The target was a response regulator from an unclassified Psychrosphaera.

Target sequence: MINLLLVDDDQDDIYFFKQAVKKVALPINLSTYRDGKEICDYLAVNKDCENSIVLLDLNMPGIGGLETLRIIRQSLGLVTLPVLIYTTSKNVKDIEESYKIGASSYIKKLDTINEIAAFLKSVVGFWAIYNRAINT

Starting nanobody sequence: QVKLEESGGGLVQAGGSLRLSCAASGSISSIGGMGWFRQAPGKEREFVADIRLDDGKTYYADSVKGRFTIYRDNYKNTVYLQMNSLKPEDTAVYYCNADRERTVYVYWGQGTQVTVSS

A model of the two together, with the target as the first chain:
Amino acid sequence: MINLLLVDDDQDDIYFFKQAVKKVALPINLSTYRDGKEICDYLAVNKDCENSIVLLDLNMPGIGGLETLRIIRQSLGLVTLPVLIYTTSKNVKDIEESYKIGASSYIKKLDTINEIAAFLKSVVGFWAIYNRAINT
Amino acid sequence: QVKLEESGGGLVQAGGSLRLSCAASGSISSIGGMGWFRQAPGKEREFVADIRLDDGKTYYADSVKGRFTIYRDNYKNTVYLQMNSLKPEDTAVYYCNADRERTVYVYWGQGTQVTVSS
Repeated sequence: MINLLLVDDDQDDIYFFKQAVKKVALPINLSTYRDGKEICDYLAVNKDCENSIVLLDLNMPGIGGLETLRIIRQSLGLVTLPVLIYTTSKNVKDIEESYKIGASSYIKKLDTINEIAAFLKSVVGFWAIYNRAINT
Repeated sequence: QVKLEESGGGLVQAGGSLRLSCAASGSISSIGGMGWFRQAPGKEREFVADIRLDDGKTYYADSVKGRFTIYRDNYKNTVYLQMNSLKPEDTAVYYCNADRERTVYVYWGQGTQVTVSS
């Protein structure tokens, strides 16, 4: 079971992502967080993130995605937690700063349920294999 | 636990119409959305339509926009899919589903067959 933590304030983007999770029928537990404060509060209490992947939008109200990533890596010390940026921003500075802070990947938001489903099969399949090997 | 019961499938000629129904029962207080996927033999399950229960916002697959309409009856916890201008390509088993607001704990119906003859 992979715990997928989607951090995004856009209800339509969350909705499309939910439909993709329904489509793939993979062992995914999806939880949604509307801003950086919500995900940081959750992670501060739930630091056992062995089977977790964070999908983080950069364009959110409040502290925004880059500061959220910084808090996760630096204040919370969660350096091994996969944090994948999942955003509409194509700004090269956003890409560079995300990796500098410690993003695991940078992904431009996908346009269709089928594209998100294909992405989920790839990402979940990869992490499920490695996470299982670590714990055996 | 949530139980979903579908009805309204059947055989129809191309250009015809059908209305699918899905009634939800059980622990329904935290359901955030209800909708439909379909699966034709040998194909992957495909999104069709969904309705967000808090504000009634609707979503459709491009292949059905303008032909299908999803709507709800709040008093009966029932969602309907009106399917007009049906095509042979719409032939599939249609599955009702429901999910919770903050997590995707998906409940699925048993499926209802829709067959569109040419």

All structures and binding outcomes described here were predicted by computation, and none was measured.

The first variant carried D99Y in CDR3, where the binder's Asp99 had rested against target Lys22 and formed a salt bridge with it. The binder bearing D99Y was predicted to fall far short of the starting design, which remained the reference, the best design so far and the basis for each new variant. No reliable binding arrangement emerged. Tyrosine removed a negative charge beside a lysine and added bulk, and either could have been responsible.

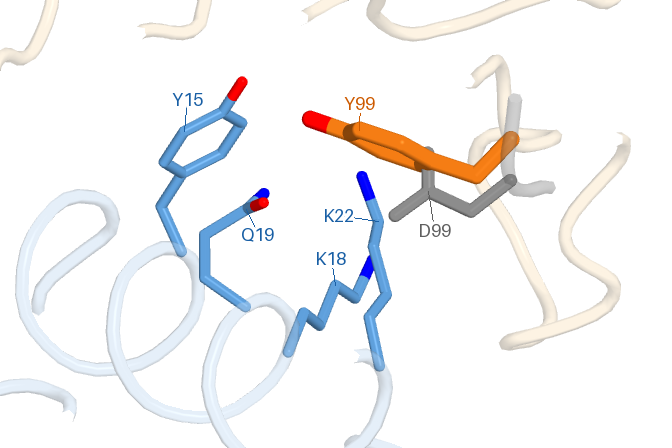
D99Y is shown near target Tyr15, Lys18, Gln19 and Lys22, with the old side chain gray, the new one orange and target residues blue. These views use one predicted model apiece and draw its polar contacts as dashes; only those that persist from model to model count as bonds in the text.

Y59N altered CDR2, where Tyr59 had hydrogen-bonded to target Asp12 and lain against target Tyr15. The change was expected to weaken the complex. The variant's placement was uncertain, but a small, polar asparagine probably could not cover the target's aromatic ring as tyrosine had.

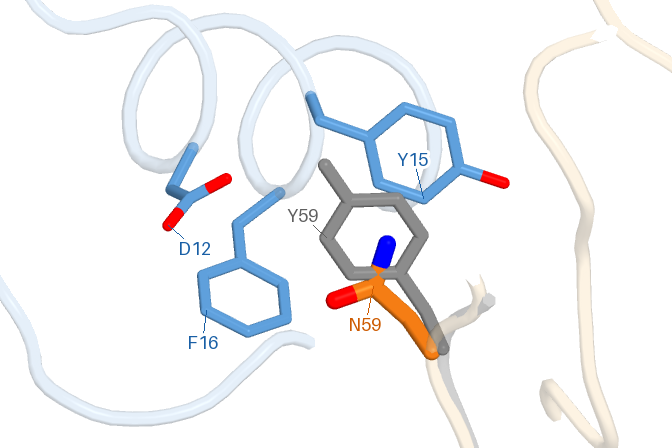
Y59N is overlaid on the reference pose beside target Asp12, Tyr15 and Phe16.

Y59N+N97D combined that change with one at CDR3 Asn97, which had touched target Lys22 and hydrogen-bonded to it. The predicted verdict was destabilizing for binding, and no dependable contacts could be read. Since Y59N had been unfavorable alone, the effect of an aspartate at position 97 remained unclear.

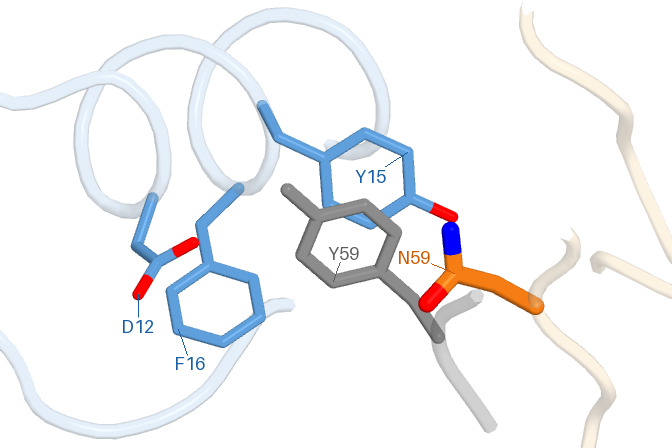
The Y59N change is shown with target Asp12, Tyr15 and Phe16.

R52S+Y59F shortened CDR2 Arg52, which had only grazed target Gln11 and Asp12, and removed the hydroxyl from Tyr59, the partner of target Asp12 and Tyr15. The pair was a predicted loss for binding and gave no trustworthy pose. Losing either the hydroxyl or a positive charge near the target's aspartate might have mattered, but the two could not be separated.

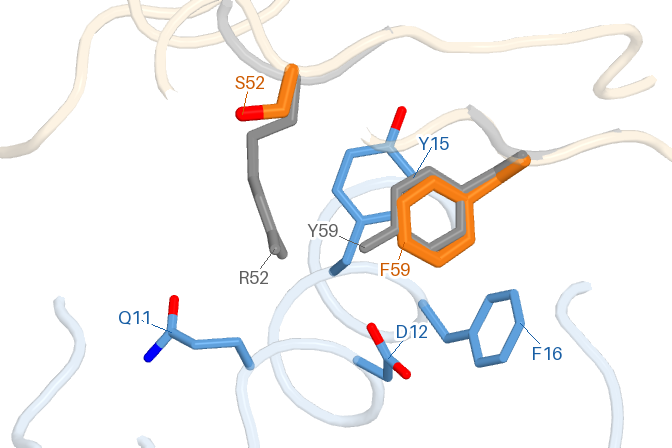
R52S+Y59F is overlaid on the reference pose near target Gln11, Asp12, Tyr15 and Phe16.

V104T replaced a CDR3 valine that had nestled against target Lys18, Val21 and Leu30, with a hydrogen bond between its backbone and that of Leu30. In the prediction, this binder performed like the reference, and the change was not kept. Threonine preserved all these contacts, probably because it has nearly the same branched shape and the hydrogen bond needed only main-chain atoms.

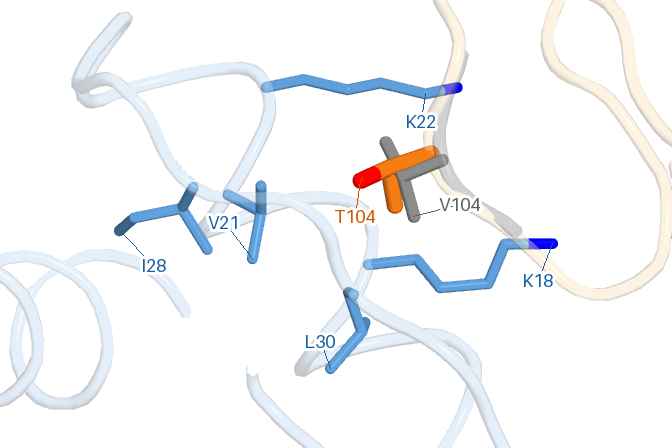
V104T is shown among target Lys18, Val21, Lys22, Ile28 and Leu30.

K57A trimmed CDR2 Lys57, which had formed a salt bridge with target Asp12. The change was expected to leave the complex about as stable as before, so the reference stood. Ala57 made no lasting contact, while binder Arg52 settled against target Gln11. The bridge may have been worth little, as is common for ion pairs exposed to water, or the new contact may have offset its loss.

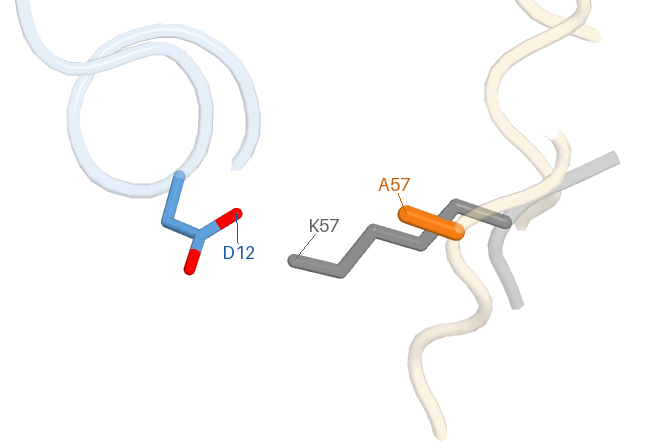
K57A is shown beside target Asp12.

R100E+V106F changed two CDR3 residues: Arg100, whose backbone had hydrogen-bonded to target Lys18, and Val106, which had leaned on target Lys22. The pair was computed to be stabilizing for binding and became the reference. Glu100 kept the backbone bond, and Phe106 reached target Val21 as well as Lys22. Elsewhere, binder Phe47 gained contact with target Tyr15, binder Asp50 lost its salt bridge to target Lys22, and binder Val104 drew away from target Lys18 and Val21. The larger ring plausibly buried more nonpolar surface, and glutamate may have suited the nearby lysines, but neither change could be credited alone.

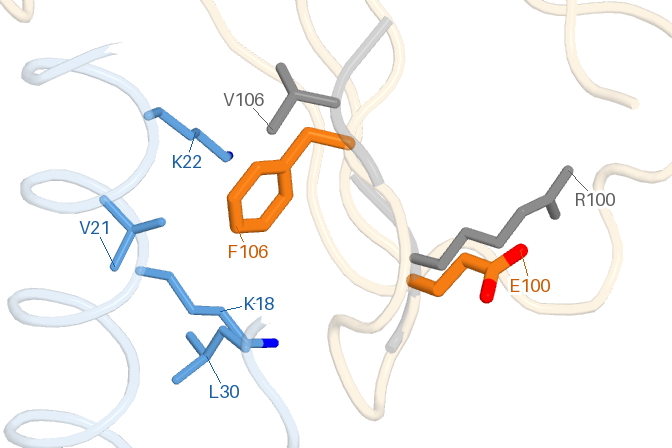
R100E+V106F is shown with target Lys18, Val21, Lys22 and Leu30.

Y59Q+T103I replaced Tyr59, still engaged with target Asp12 and Tyr15, and CDR3 Thr103, which had merely brushed target Leu30. The combination was a large predicted loss for binding, and the binder could not be placed with confidence. A polar amide at position 59 may again have been a poor partner for the target's ring, although Ile103 could also have contributed.

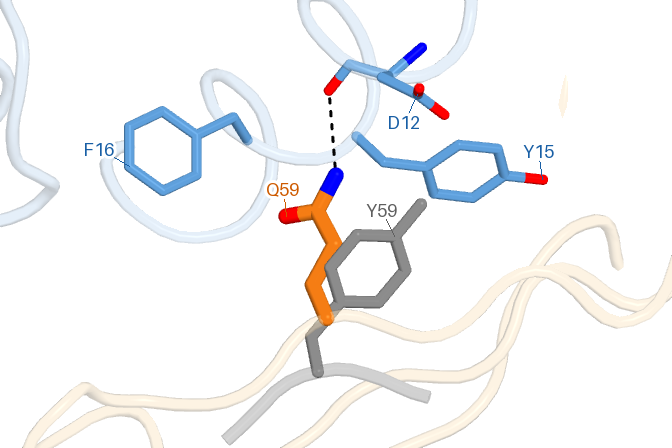
The Y59Q change is shown with target Asp12, Tyr15 and Phe16.

R52D reversed the charge of Arg52, which in the current reference formed a salt bridge with target Asp12. The binder bearing R52D was predicted to underperform the reference by a wide margin. Its contacts were unresolved, but exchanging an attraction for repulsion between two aspartates was a likely cause.

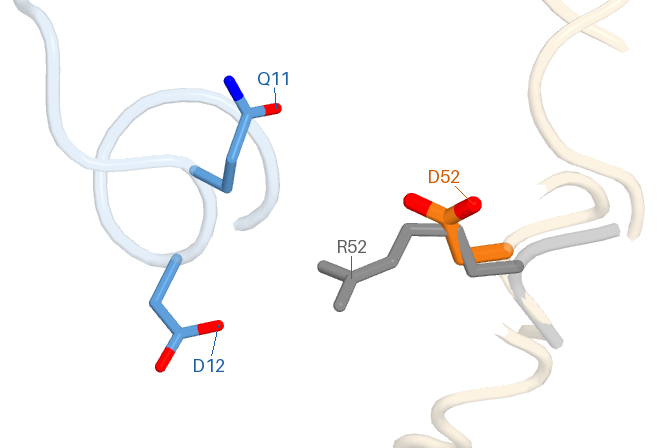
R52D is shown beside target Gln11 and Asp12.

Y105D changed a CDR3 tyrosine that had made no consistent contact with the target. It was expected to weaken the complex. Asp105 lightly touched target Asn29, and binder Asp50 regained its salt bridge with target Lys22. These contacts did not explain the result; perhaps the tyrosine had supported the loop's shape.

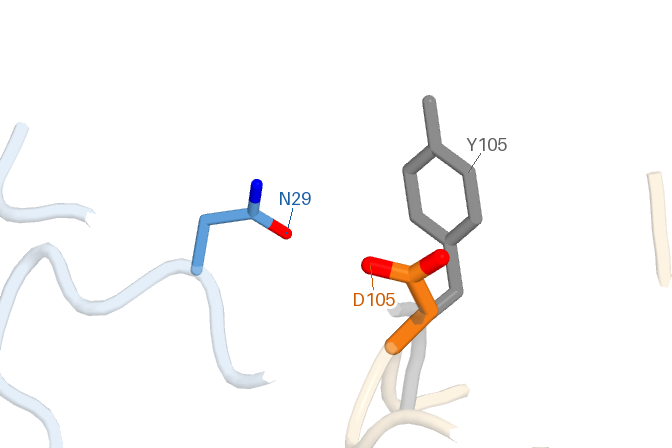
Y105D is shown beside target Asn29.

D99Q put a neutral amide in place of Asp99, which by now formed salt bridges with both target Lys18 and Lys22. The predicted verdict was strongly destabilizing for binding, with no well-defined complex. Glutamine can form hydrogen bonds but cannot balance the lysines' charge, which suggested that the carboxylate itself mattered.

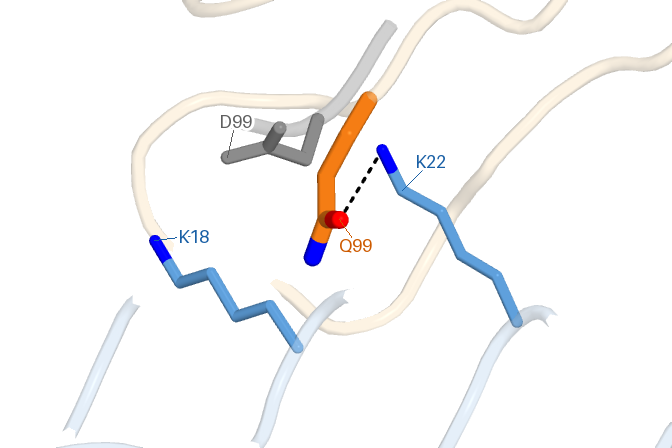
D99Q is shown with target Lys18 and Lys22.

Y59N was then tried on the reference carrying R100E+V106F, where Tyr59 retained its hydrogen bond to target Asp12 and its contact with target Tyr15. Here it was a large predicted loss for binding. The pose was again uncertain, and the changes in CDR3 apparently could not make up for a small polar residue at this position.

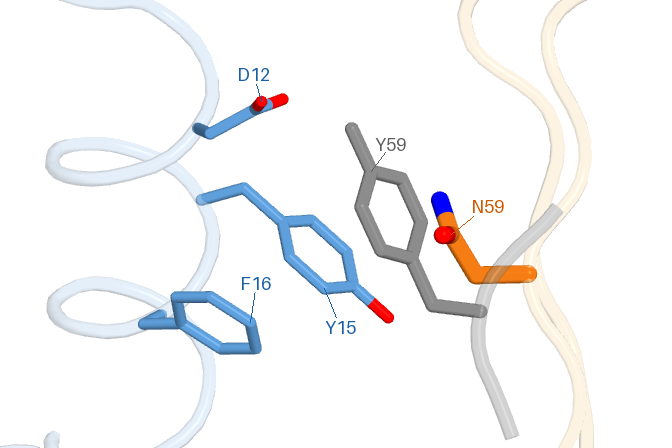
Y59N is shown near target Asp12, Tyr15 and Phe16.

Y59M+R102V replaced the same tyrosine together with CDR3 Arg102, which had formed a salt bridge with target Glu38 while lying against the like-charged target Arg34. This binder was predicted to perform like the reference and was not carried forward. Met59 contacted target Tyr15 and Phe16, whereas Val102 scarcely reached target Thr32. Binder Asp50 gained hydrogen bonds to target Tyr15 and contact with target Gln19, and binder Phe47 parted from that tyrosine. Better nonpolar packing might have offset the lost salt bridge, or both changes might have been nearly neutral.

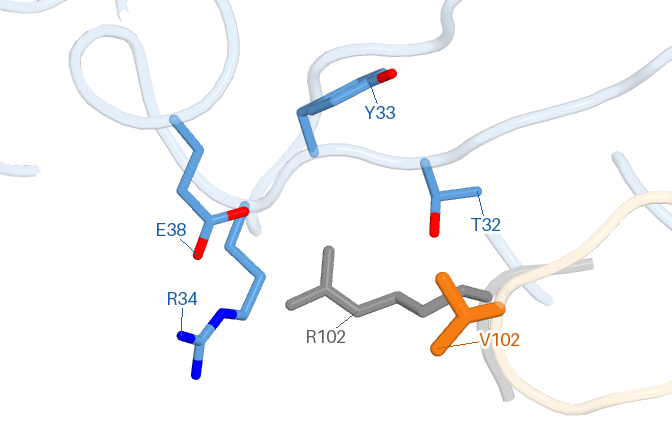
The R102V change is shown with target Thr32, Tyr33, Arg34 and Glu38.

D99W substituted tryptophan for the aspartate paired with target Lys18 and Lys22. It was expected to weaken the complex greatly, and no credible arrangement was found. Tyrosine, glutamine and tryptophan were all uncharged and larger than aspartate, so their shared outcome pointed to a need for negative charge, compactness or both.

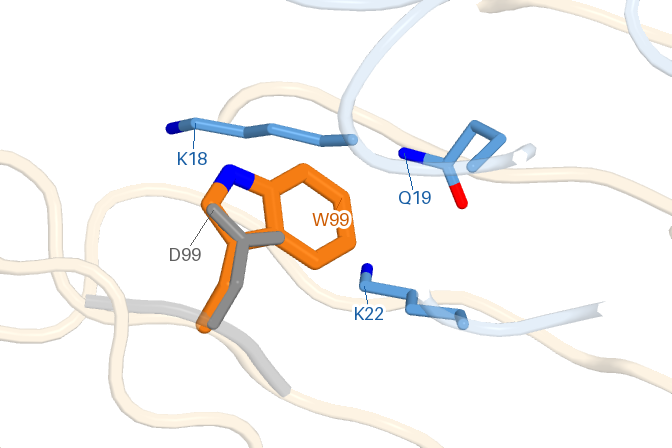
D99W is overlaid on the reference pose near target Lys18, Gln19 and Lys22.

Y59L exchanged Tyr59, the neighbor of target Asp12 and Tyr15, for leucine. The change was computed to be stabilizing for binding and joined R100E+V106F in the reference. Leu59 gave up the hydrogen bond to target Asp12 and fitted against target Tyr15 and Phe16. Binder Asp50 gained hydrogen bonds to target Tyr15 as binder Phe47 lost touch with it, and binder Arg45 bonded to the backbone of target Lys22. Nonpolar contact with the two rings thus seemed more valuable than the bond to Asp12, consistent with the poor showing of the similarly sized but polar asparagine.

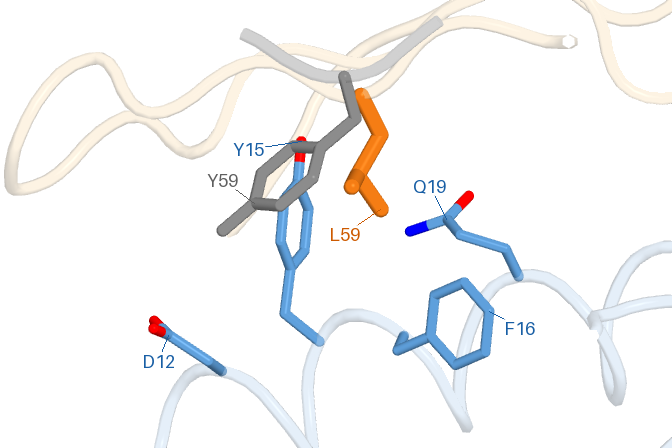
Y59L is shown with target Asp12, Tyr15, Phe16 and Gln19.

E101G removed the side chain of CDR3 Glu101, whose backbone had hydrogen-bonded to target Lys18. It was a large predicted gain for binding and was added to the reference. Gly101 hardly touched that lysine, binder Glu100 lost its backbone bond to it, and binder Glu44 lost a salt bridge with target Lys23. However, binder Arg102 gained hydrogen bonds to the backbone and side chain of target Thr32. Glycine permits backbone angles that other residues resist, and it probably let the loop settle against Thr32.

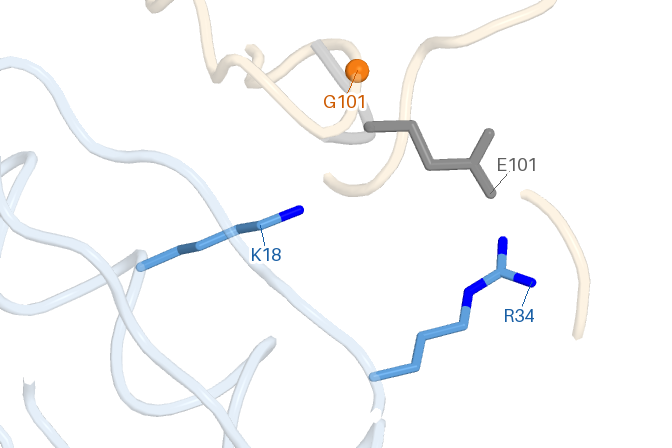
E101G is shown with target Lys18 and Arg34.

G101Q restored a side chain at Gly101, which had only skimmed target Lys18. The binder bearing G101Q was predicted to do far worse than the reference. Gln101 made equally little contact, and although binder Glu100 recovered its backbone bond to target Lys18, binder Arg102 lost its hydrogen bonds to target Thr32, including the one between backbones. Since glutamine is also uncharged, glycine's advantage probably lay in its flexibility or small size more than in the removal of charge.

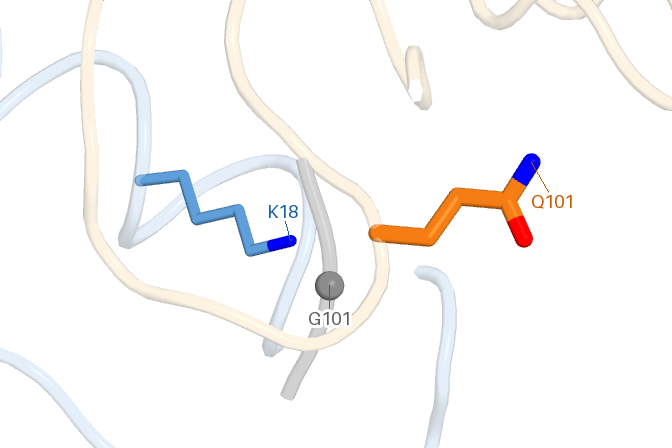
G101Q is shown beside target Lys18.

F106E placed glutamate where Phe106 had covered target Val21 and Lys22. The change was expected to weaken the complex severely. Glu106 made only glancing contact with the lysine. Binder Gly101 gained a backbone bond to target Lys18, while binder Arg102 traded its network with target Thr32 for a different bond from its own backbone. The site apparently favored nonpolar cover over an opposite charge, and the ring may also have steadied the loop.

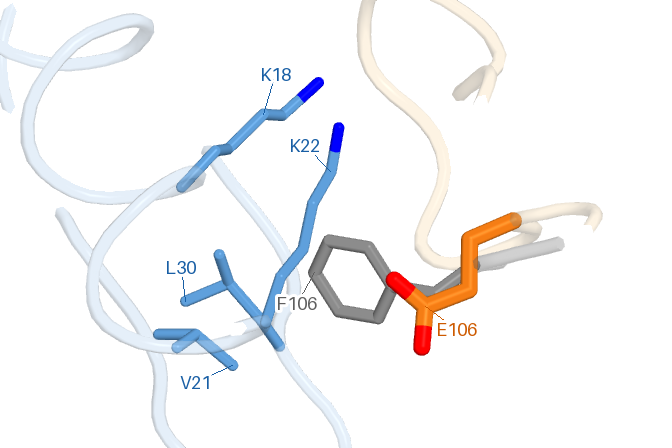
F106E is shown among target Lys18, Val21, Lys22 and Leu30.

The best design overall carried Y59L+R100E+E101G+V106F. It was predicted to bind far better than the starting nanobody, and its interface was modelled with confidence.

Final sequence: QVKLEESGGGLVQAGGSLRLSCAASGSISSIGGMGWFRQAPGKEREFVADIRLDDGKTLYADSVKGRFTIYRDNYKNTVYLQMNSLKPEDTAVYYCNADEGRTVYFYWGQGTQVTVSS

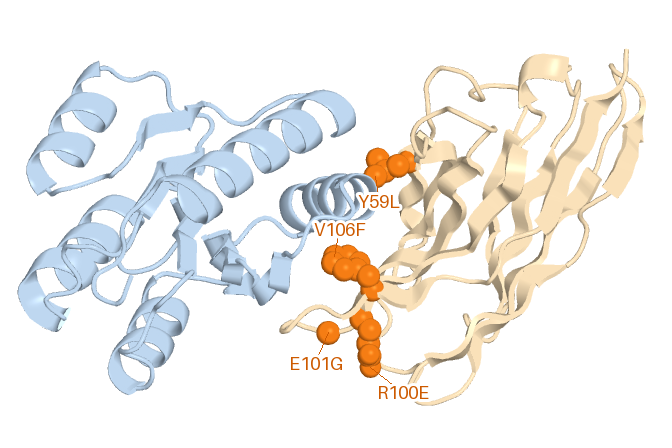
The whole final complex is shown with the target pale blue, the binder pale orange and the side chains that differ from the start as orange spheres.

Taken together, the predictions favored a binder that met target Lys18 and Lys22 with a compact negative charge, Asp99, and covered target Val21 and Lys22 with a large nonpolar residue such as Phe106. Binder Asp50, Asn97 and the framework residues Phe37 and Trp108 also surrounded that second lysine, although none was tested alone. In CDR2, the predictions favored a hydrophobic Leu59 against target Tyr15 and Phe16, and a positive Arg52 near target Asp12. In CDR3 they favored Gly101, with the backbones of binder Arg102 and Val104 paired to target Thr32 and Leu30. Alanine at binder position 57 and threonine at 104 were tolerated. The choices to avoid, as predicted, were larger uncharged residues at 99, polar amides at 59, glutamate or glutamine at 101, and acidic residues at 52, 105 or 106.